Client: The target is a HepT-like ribonuclease domain-containing protein from Sphingomonas: MTPEQEVLEDLLLATRALIRSVVETQPLMGQPPSSKEAFEAMTSVQRVASTALLKEFEQLQGTLHSLFRAMLRMLGIRLKGLYPLDIGNHMVELGVIDEPERWVTIVKLRNELVHEYPLGSTERFERVVAALTSIPFLTDAAARAERVIADRHMLEPRS

The starting minibinder is: MPRKVSKKEKEAALDRVTDAFLADPNKDFQSPAVKKASKEFLKVLADYVANQYGEGFAKPLRKLA

Predicted complex (target, then binder):
Amino acid sequence: MTPEQEVLEDLLLATRALIRSVVETQPLMGQPPSSKEAFEAMTSVQRVASTALLKEFEQLQGTLHSLFRAMLRMLGIRLKGLYPLDIGNHMVELGVIDEPERWVTIVKLRNELVHEYPLGSTERFERVVAALTSIPFLTDAAARAERVIADRHMLEPRS
Amino acid sequence: MPRKVSKKEKEAALDRVTDAFLADPNKDFQSPAVKKASKEFLKVLADYVANQYGEGFAKPLRKLA
Repeated sequence: MTPEQEVLEDLLLATRALIRSVVETQPLMGQPPSSKEAFEAMTSVQRVASTALLKEFEQLQGTLHSLFRAMLRMLGIRLKGLYPLDIGNHMVELGVIDEPERWVTIVKLRNELVHEYPLGSTERFERVVAALTSIPFLTDAAARAERVIADRHMLEPRS
Repeated sequence: MPRKVSKKEKEAALDRVTDAFLADPNKDFQSPAVKKASKEFLKVLADYVANQYGEGFAKPLRKLA
């Protein structure tokens, strides 16, 4: 394997591990709360699960960002100067995602969550629901990315 | 008395949720196959936790199953 292939494989393995973590945690949460009242009425197990899912969302988005960049680098695309919308458009062209604007929205949400100060309960509820409802998009993107990597033989030995 | 569950059995139950989820075209945790596998995993997890830490720690998990 080349060093670029090793990086791609490591990111793919990290993505799989994060999906497994989400799959393990999500049943403890069940459906995302449909109202602020439901959010405030969560059990202690659900509150812990929601915190874990927020961290998993953050890590999954960040890892997918790196995976997408590694895929593009292997396809000969210059990464310098690429903004999230540019990466999203490339992923649409590859069939990894369908909506490049949704990718940009999720990148912004993740950045807000990483840099947020303590929020009021309404703002926290809204951010939690936004993150939890974004997880299916990220996991679908991860599965489609893995299929593209396989179909294009990106991890096959070059020499 | 909770069923004796090994770490290996717990991990196998989680593998089945992962497989059901990845096979789902919409990656929807509410799809019938994923919900079924998730409920089975929660039952296995509850027994595993009961064996390791006692029934008091397993009770919240049984309510979710």

Consultant: Every structure and effect here is computed, not measured.

Client: The binder's loop residue Phe29 rests against the target's Val22, Val23 and Gln26. What should Phe29→Ile do to binding?

Consultant: It is expected to weaken it. No reliable pose emerges, perhaps because isoleucine cannot cover that patch as the ring does.

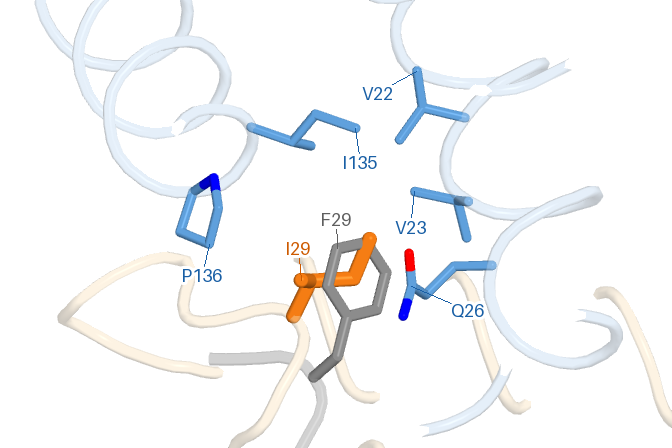
Phe29→Ile near Val22, Val23 and Gln26, with the old side chain gray, the new orange and target residues blue. Throughout, dashed lines are the polar contacts of just the one model drawn; the text goes by what most predictions agree on, which may be fewer bonds.

Client: Would Leu14→Phe/Leu45→Asp beat the starting design? Leu14, in helix 1, lies against the target's Arg20, Val23 and Glu24; Leu45, in helix 2, grazes its Leu28.

Consultant: Probably not; it is predicted to fall short. Its placement is uncertain, and either swap could be responsible.

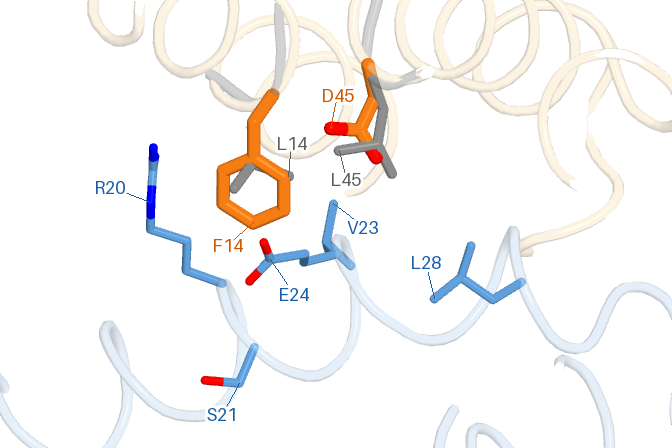
Leu14→Phe/Leu45→Asp, laid onto the earlier pose, near Arg20, Val23, Glu24 and Leu28.

Client: Asp15 forms a salt bridge with the target's Arg20, and Phe41 leans on its Glu24. Does Asp15→Glu/Phe41→Val compromise binding?

Consultant: Yes, as modelled, and no dependable pose remains. The longer acid or the missing ring might be the cause.

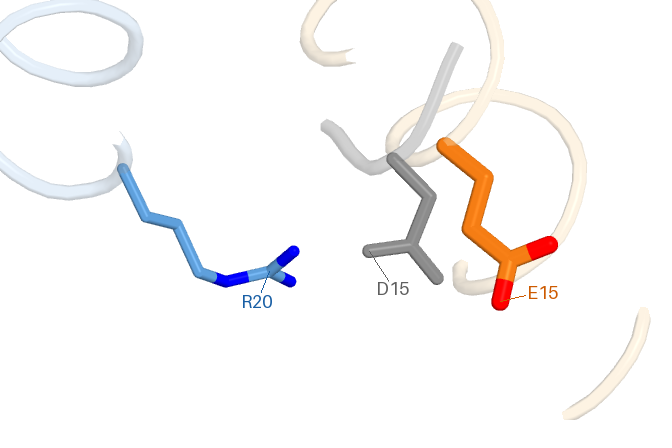
Asp15→Glu, laid onto the earlier pose, beside Arg20.

Client: What about Lys7→Leu/Lys27→Arg? Lys7 has no lasting target contact, while Lys27, in the loop, touches the target's Asp140.

Consultant: Binding is expected to improve, making this the current lead. Leu7 stays uninvolved, while Arg27 adds a salt bridge to Asp140. That is a plausible cause, though neither swap appears alone.

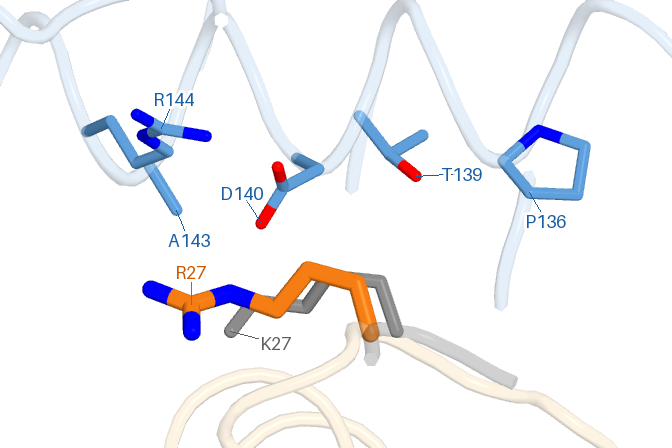
Lys27→Arg near Pro136, Thr139 and Asp140.

Client: Val17, in helix 1, meets the target's Val23. Would Val17→Leu outdo the current lead?

Consultant: Most likely, by a wide predicted margin, so it carries forward. Leu17 meets the same valine; its extra reach probably makes a snugger hydrophobic fit, and leucine also suits helices better.

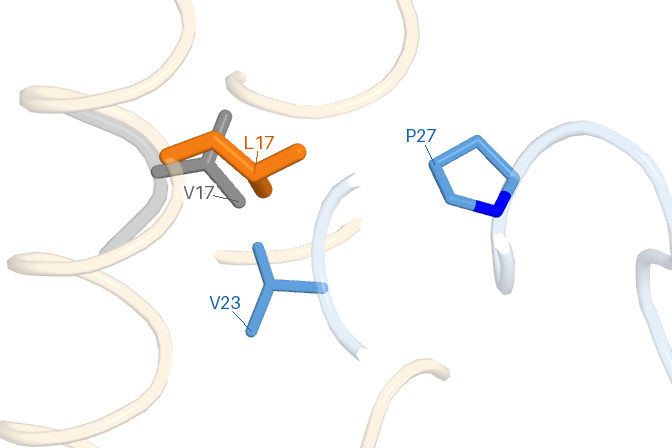
Val17→Leu near Val23 and Pro27.

Client: Does Leu17→Gly/Pro60→Ser hurt? Leu17 covers the target's Val23, and Pro60, in helix 3, touches its Val45.

Consultant: Yes, predicted binding drops sharply. Both contacts nearly vanish, although the binder's Phe21 and Leu22 settle against the target's Ile19. Lost hydrophobic packing is a likely reason, and glycine may also loosen the helix.

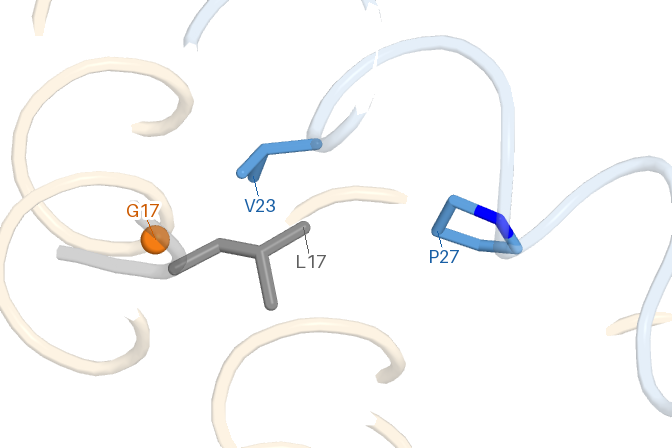
Leu17→Gly near Val23 and Pro27.

Client: What is expected of Glu11→Tyr/Leu17→Phe? Glu11 holds the target's Arg20 by a salt bridge and a backbone hydrogen bond; Leu17 sits on its Val23.

Consultant: Much weaker predicted binding. Tyr11 merely rests against Arg20. Phe17 touches Val23 and extends to the target's Pro27, which loses contact with the binder's Ser38. Lost charge pairing, crowding or both could explain it.

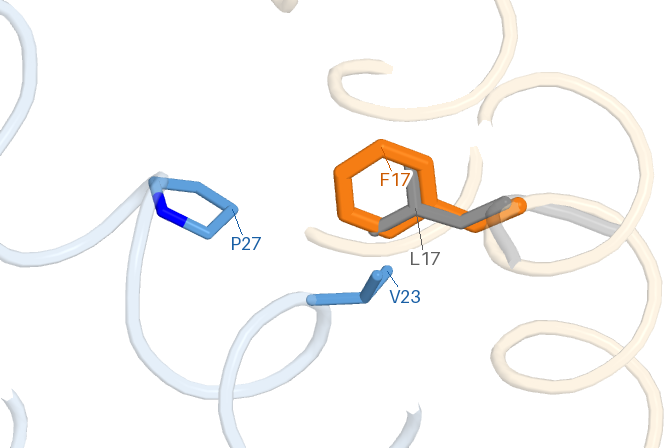
Leu17→Phe near Val23 and Pro27.

Client: Leu14 nestles among the target's Arg20, Val23 and Glu24. Would Leu14→Glu beat the current lead?

Consultant: Probably not; the prediction is far worse, with no trustworthy pose. An acid presumably suits neither the nonpolar Val23 nor the negative Glu24.

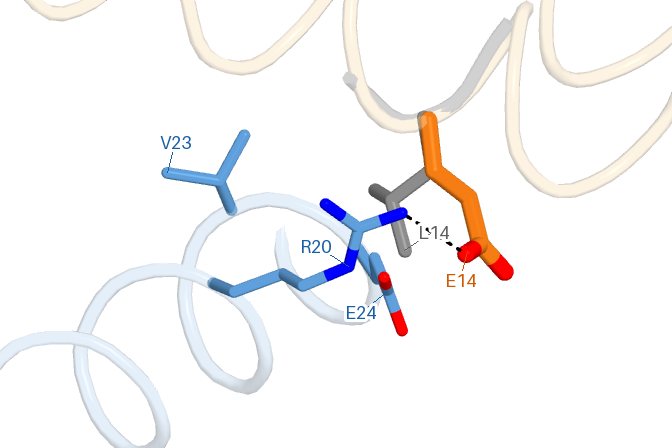
Leu14→Glu near Arg20, Val23 and Glu24.

Client: Tell me whether Glu11→Gln, at the salt bridge to the target's Arg20, compromises binding.

Consultant: Badly, in the prediction. Gln11 hydrogen-bonds to Arg20, but the pose shifts and the binder's Arg27 loses its bridge to the target's Asp140. Since glutamine is similar in size, the charge seems to be what anchors helix 1.

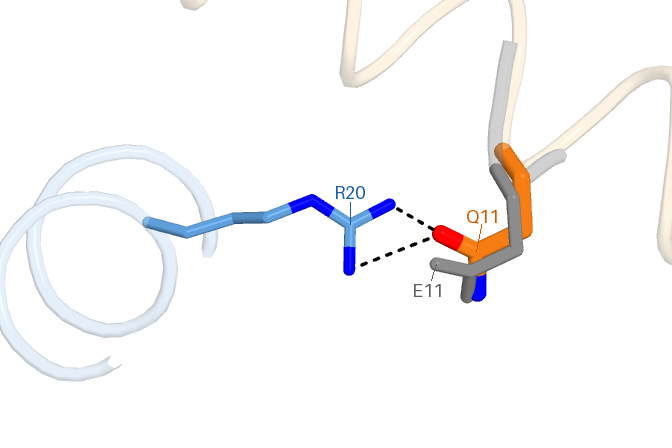
Glu11→Gln beside Arg20.

Client: Leu22, ending helix 1, only brushes the target's Ile19. How should Leu22→Ile affect binding?

Consultant: It is expected to diminish it. Ile22 makes no lasting contact; the binder's Phe21 reaches Ile19, but Glu11 loses its backbone hydrogen bond to the target's Arg20. Branching near the backbone may unsettle the helix.

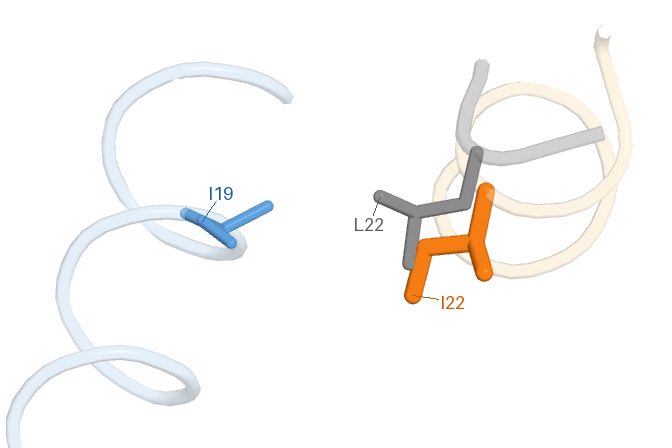
Leu22→Ile near Ile19.

Client: Phe21 lies across the target's Val23 and Thr139. Would Phe21→Tyr bind better?

Consultant: Most likely, yes; it is predicted to improve and becomes the current lead. Tyr21 keeps both contacts and hydrogen-bonds to Thr139, so the added hydroxyl probably earns the gain.

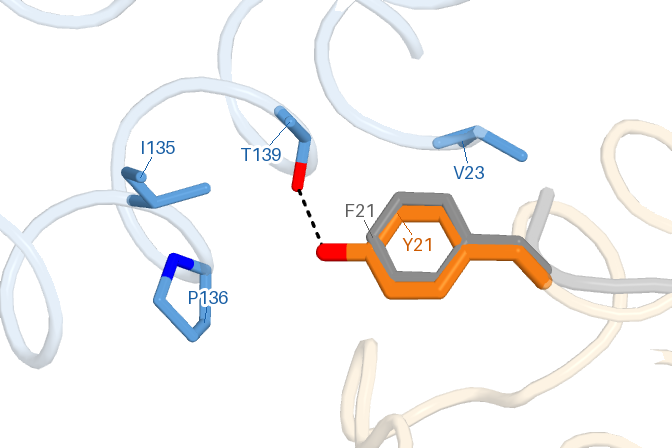
Phe21→Tyr near Val23, Pro136 and Thr139.

Client: Is Leu14→Tyr/Phe29→Leu harmful? Leu14 contacts the target's Arg20, Val23 and Glu24, and Phe29 its Val23 and Gln26.

Consultant: Yes, computed binding suffers greatly, and no convincing pose appears. Both positions border Val23, so extra bulk at one or lost coverage at the other might spoil the fit.

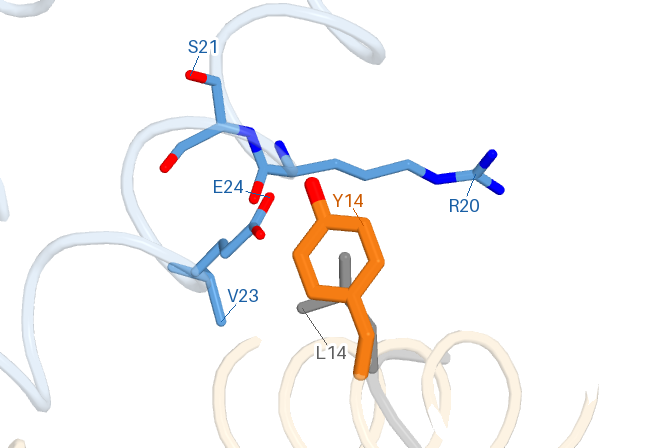
Leu14→Tyr near Arg20, Val23 and Glu24.

Client: Leu64, in helix 3, rests on the target's Leu28. What would Leu64→Ala do?

Consultant: Little change is expected, and the current lead stays. Ala64 loses the contact, but the binder's Leu42 takes up Leu28, possibly compensating. The binder's Arg27 also no longer sits near the target's like-charged Arg147.

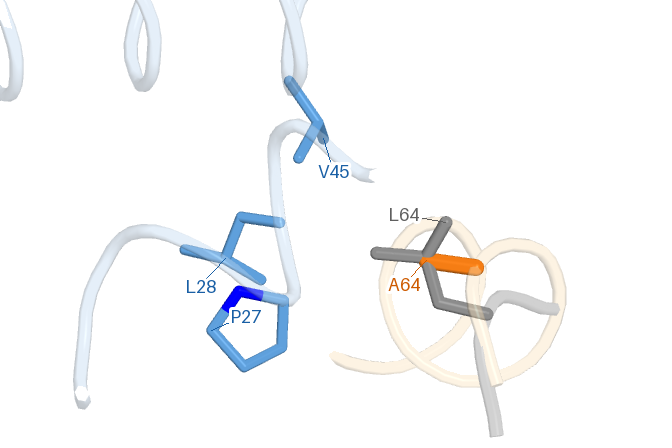
Leu64→Ala near Pro27, Leu28 and Val45.

Client: Ser38, in helix 2, sits against the target's Pro27. Would Ser38→Phe come out ahead?

Consultant: Probably not; it is predicted to trail far behind. Phe38 still touches Pro27, but its bulk seems to displace helix 1. The binder's Lys10 loses a salt bridge to the target's Glu24, Glu11 its backbone bond to Arg20, and Leu14 its hold on Val23. New contacts from the binder's Thr18, Asp19 and Leu22 apparently cannot compensate.

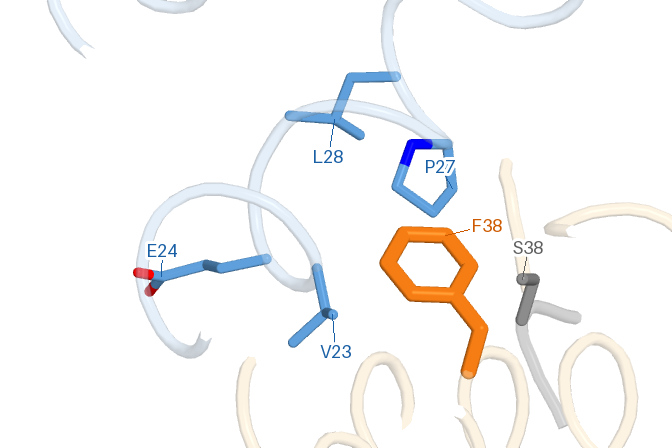
Ser38→Phe near Glu24, Pro27 and Leu28.

Client: Both Leu14 and Leu17 press on the target's Val23. Does Leu14→His/Leu17→Lys compromise binding?

Consultant: Severely, as modelled, leaving the pose unresolved. Polar side chains are probably poor partners for that valine, though their effects cannot be separated.

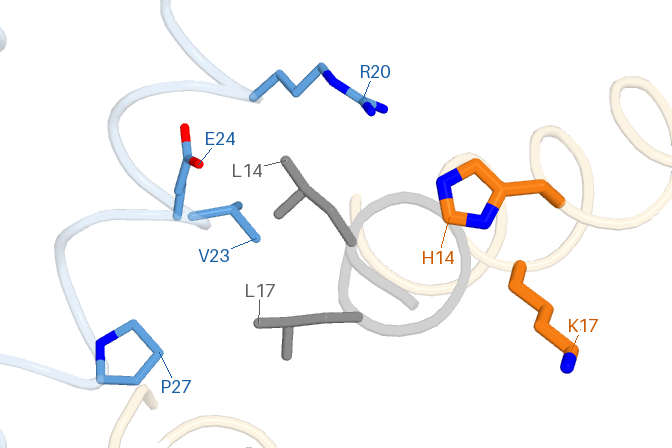
Leu14→His/Leu17→Lys, laid onto the earlier pose, near Arg20, Val23, Glu24 and Pro27.

Client: What should Glu11→Trp/Leu22→Val do? Glu11 pairs with the target's Arg20, and Leu22 skims its Ile19 and Ala143.

Consultant: Expect much weaker binding. Trp11 hardly reaches Arg20, Val22 has no stable contact, and the binder's Lys10 loses its bridge to the target's Glu24. This fits a need for charge at 11, though valine may contribute.

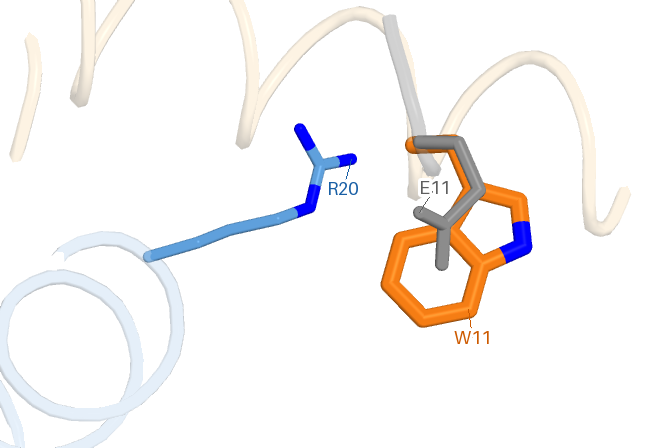
Glu11→Trp beside Arg20.

Client: The binder's loop residue Gln30 touches the target's Gln31. Would Gln30→Asn beat the current lead?

Consultant: Probably not; they are predicted to be about even, so it is not kept. Asn30 hydrogen-bonds to Gln31, perhaps gaining little because water competes for such bonds.

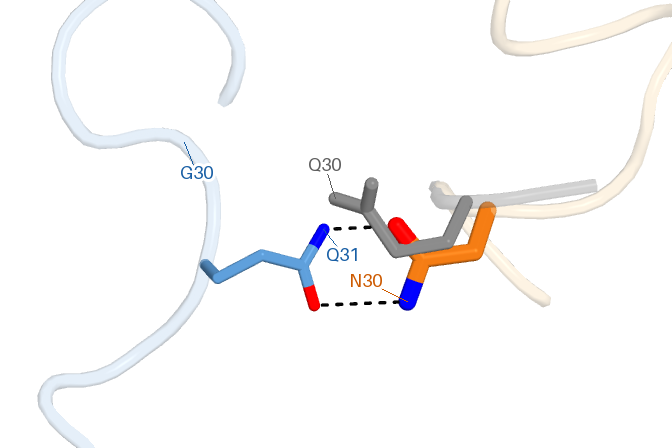
Gln30→Asn near Gly30 and Gln31.

Client: Does Leu14→Phe alone, against the target's Arg20, Val23 and Glu24, hurt binding?

Consultant: Yes, the predicted loss is large. Phe14 keeps those neighbours, and the binder's Leu17, Phe41 and Leu64 gain contacts. But Glu11 loses its salt bridge and backbone bond to Arg20, and Lys10 its bridge to Glu24. The ring probably pries these pairs apart.

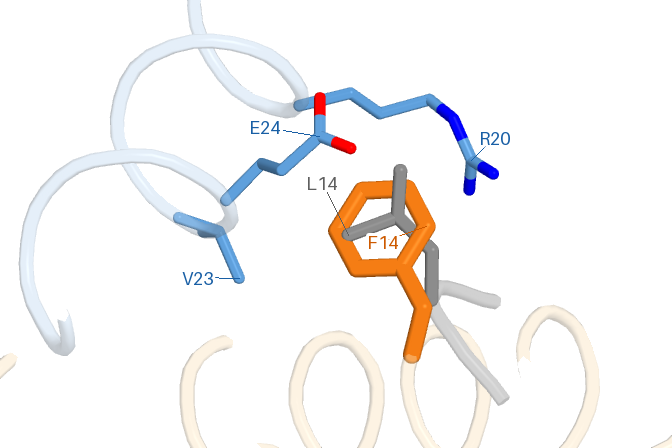
Leu14→Phe near Arg20, Val23 and Glu24.

Client: Which design is best overall?

Consultant: The one carrying Lys7→Leu/Val17→Leu/Phe21→Tyr/Lys27→Arg, predicted to bind far better than the start, with a confidently modelled interface: MPRKVSLKEKEAALDRLTDAYLADPNRDFQSPAVKKASKEFLKVLADYVANQYGEGFAKPLRKLA

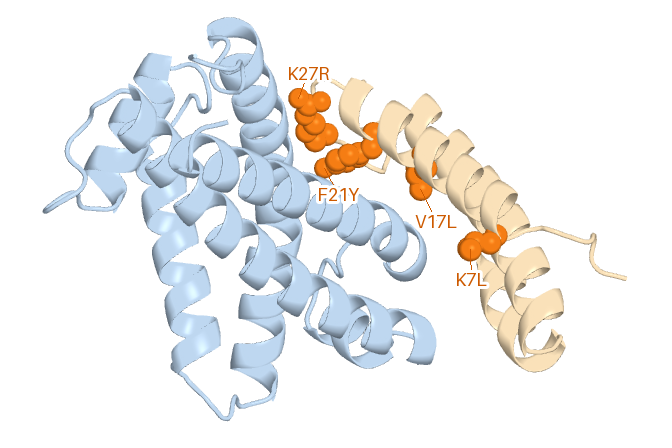
The final complex, target pale blue and binder pale orange, with changed side chains as orange spheres.

Client: So what does this target want from a binder?

Consultant: The predictions favor hydrophobic cover for the target's Val23: leucines at binder positions 14 and 17, phenylalanine at 29, and tyrosine at 21, whose hydroxyl reaches the target's Thr139. Around that core they favor complementary charges, with the binder's Glu11 and Asp15 facing Arg20, Lys10 facing Glu24, and Arg27 facing Asp140. Only Glu11's charge has support from a lone swap.

In helix 2, the modelled interface sets a small residue at 38 and Leu42 against the target's Pro27, and Phe41 against its Glu24. Positions 30 and 64 look tolerant. The predictions argue against neutralizing Glu11, putting charge or rings at 14, placing isoleucine at 22 or 29, or adding bulk at 38, where new contacts seem to cost more than they bring.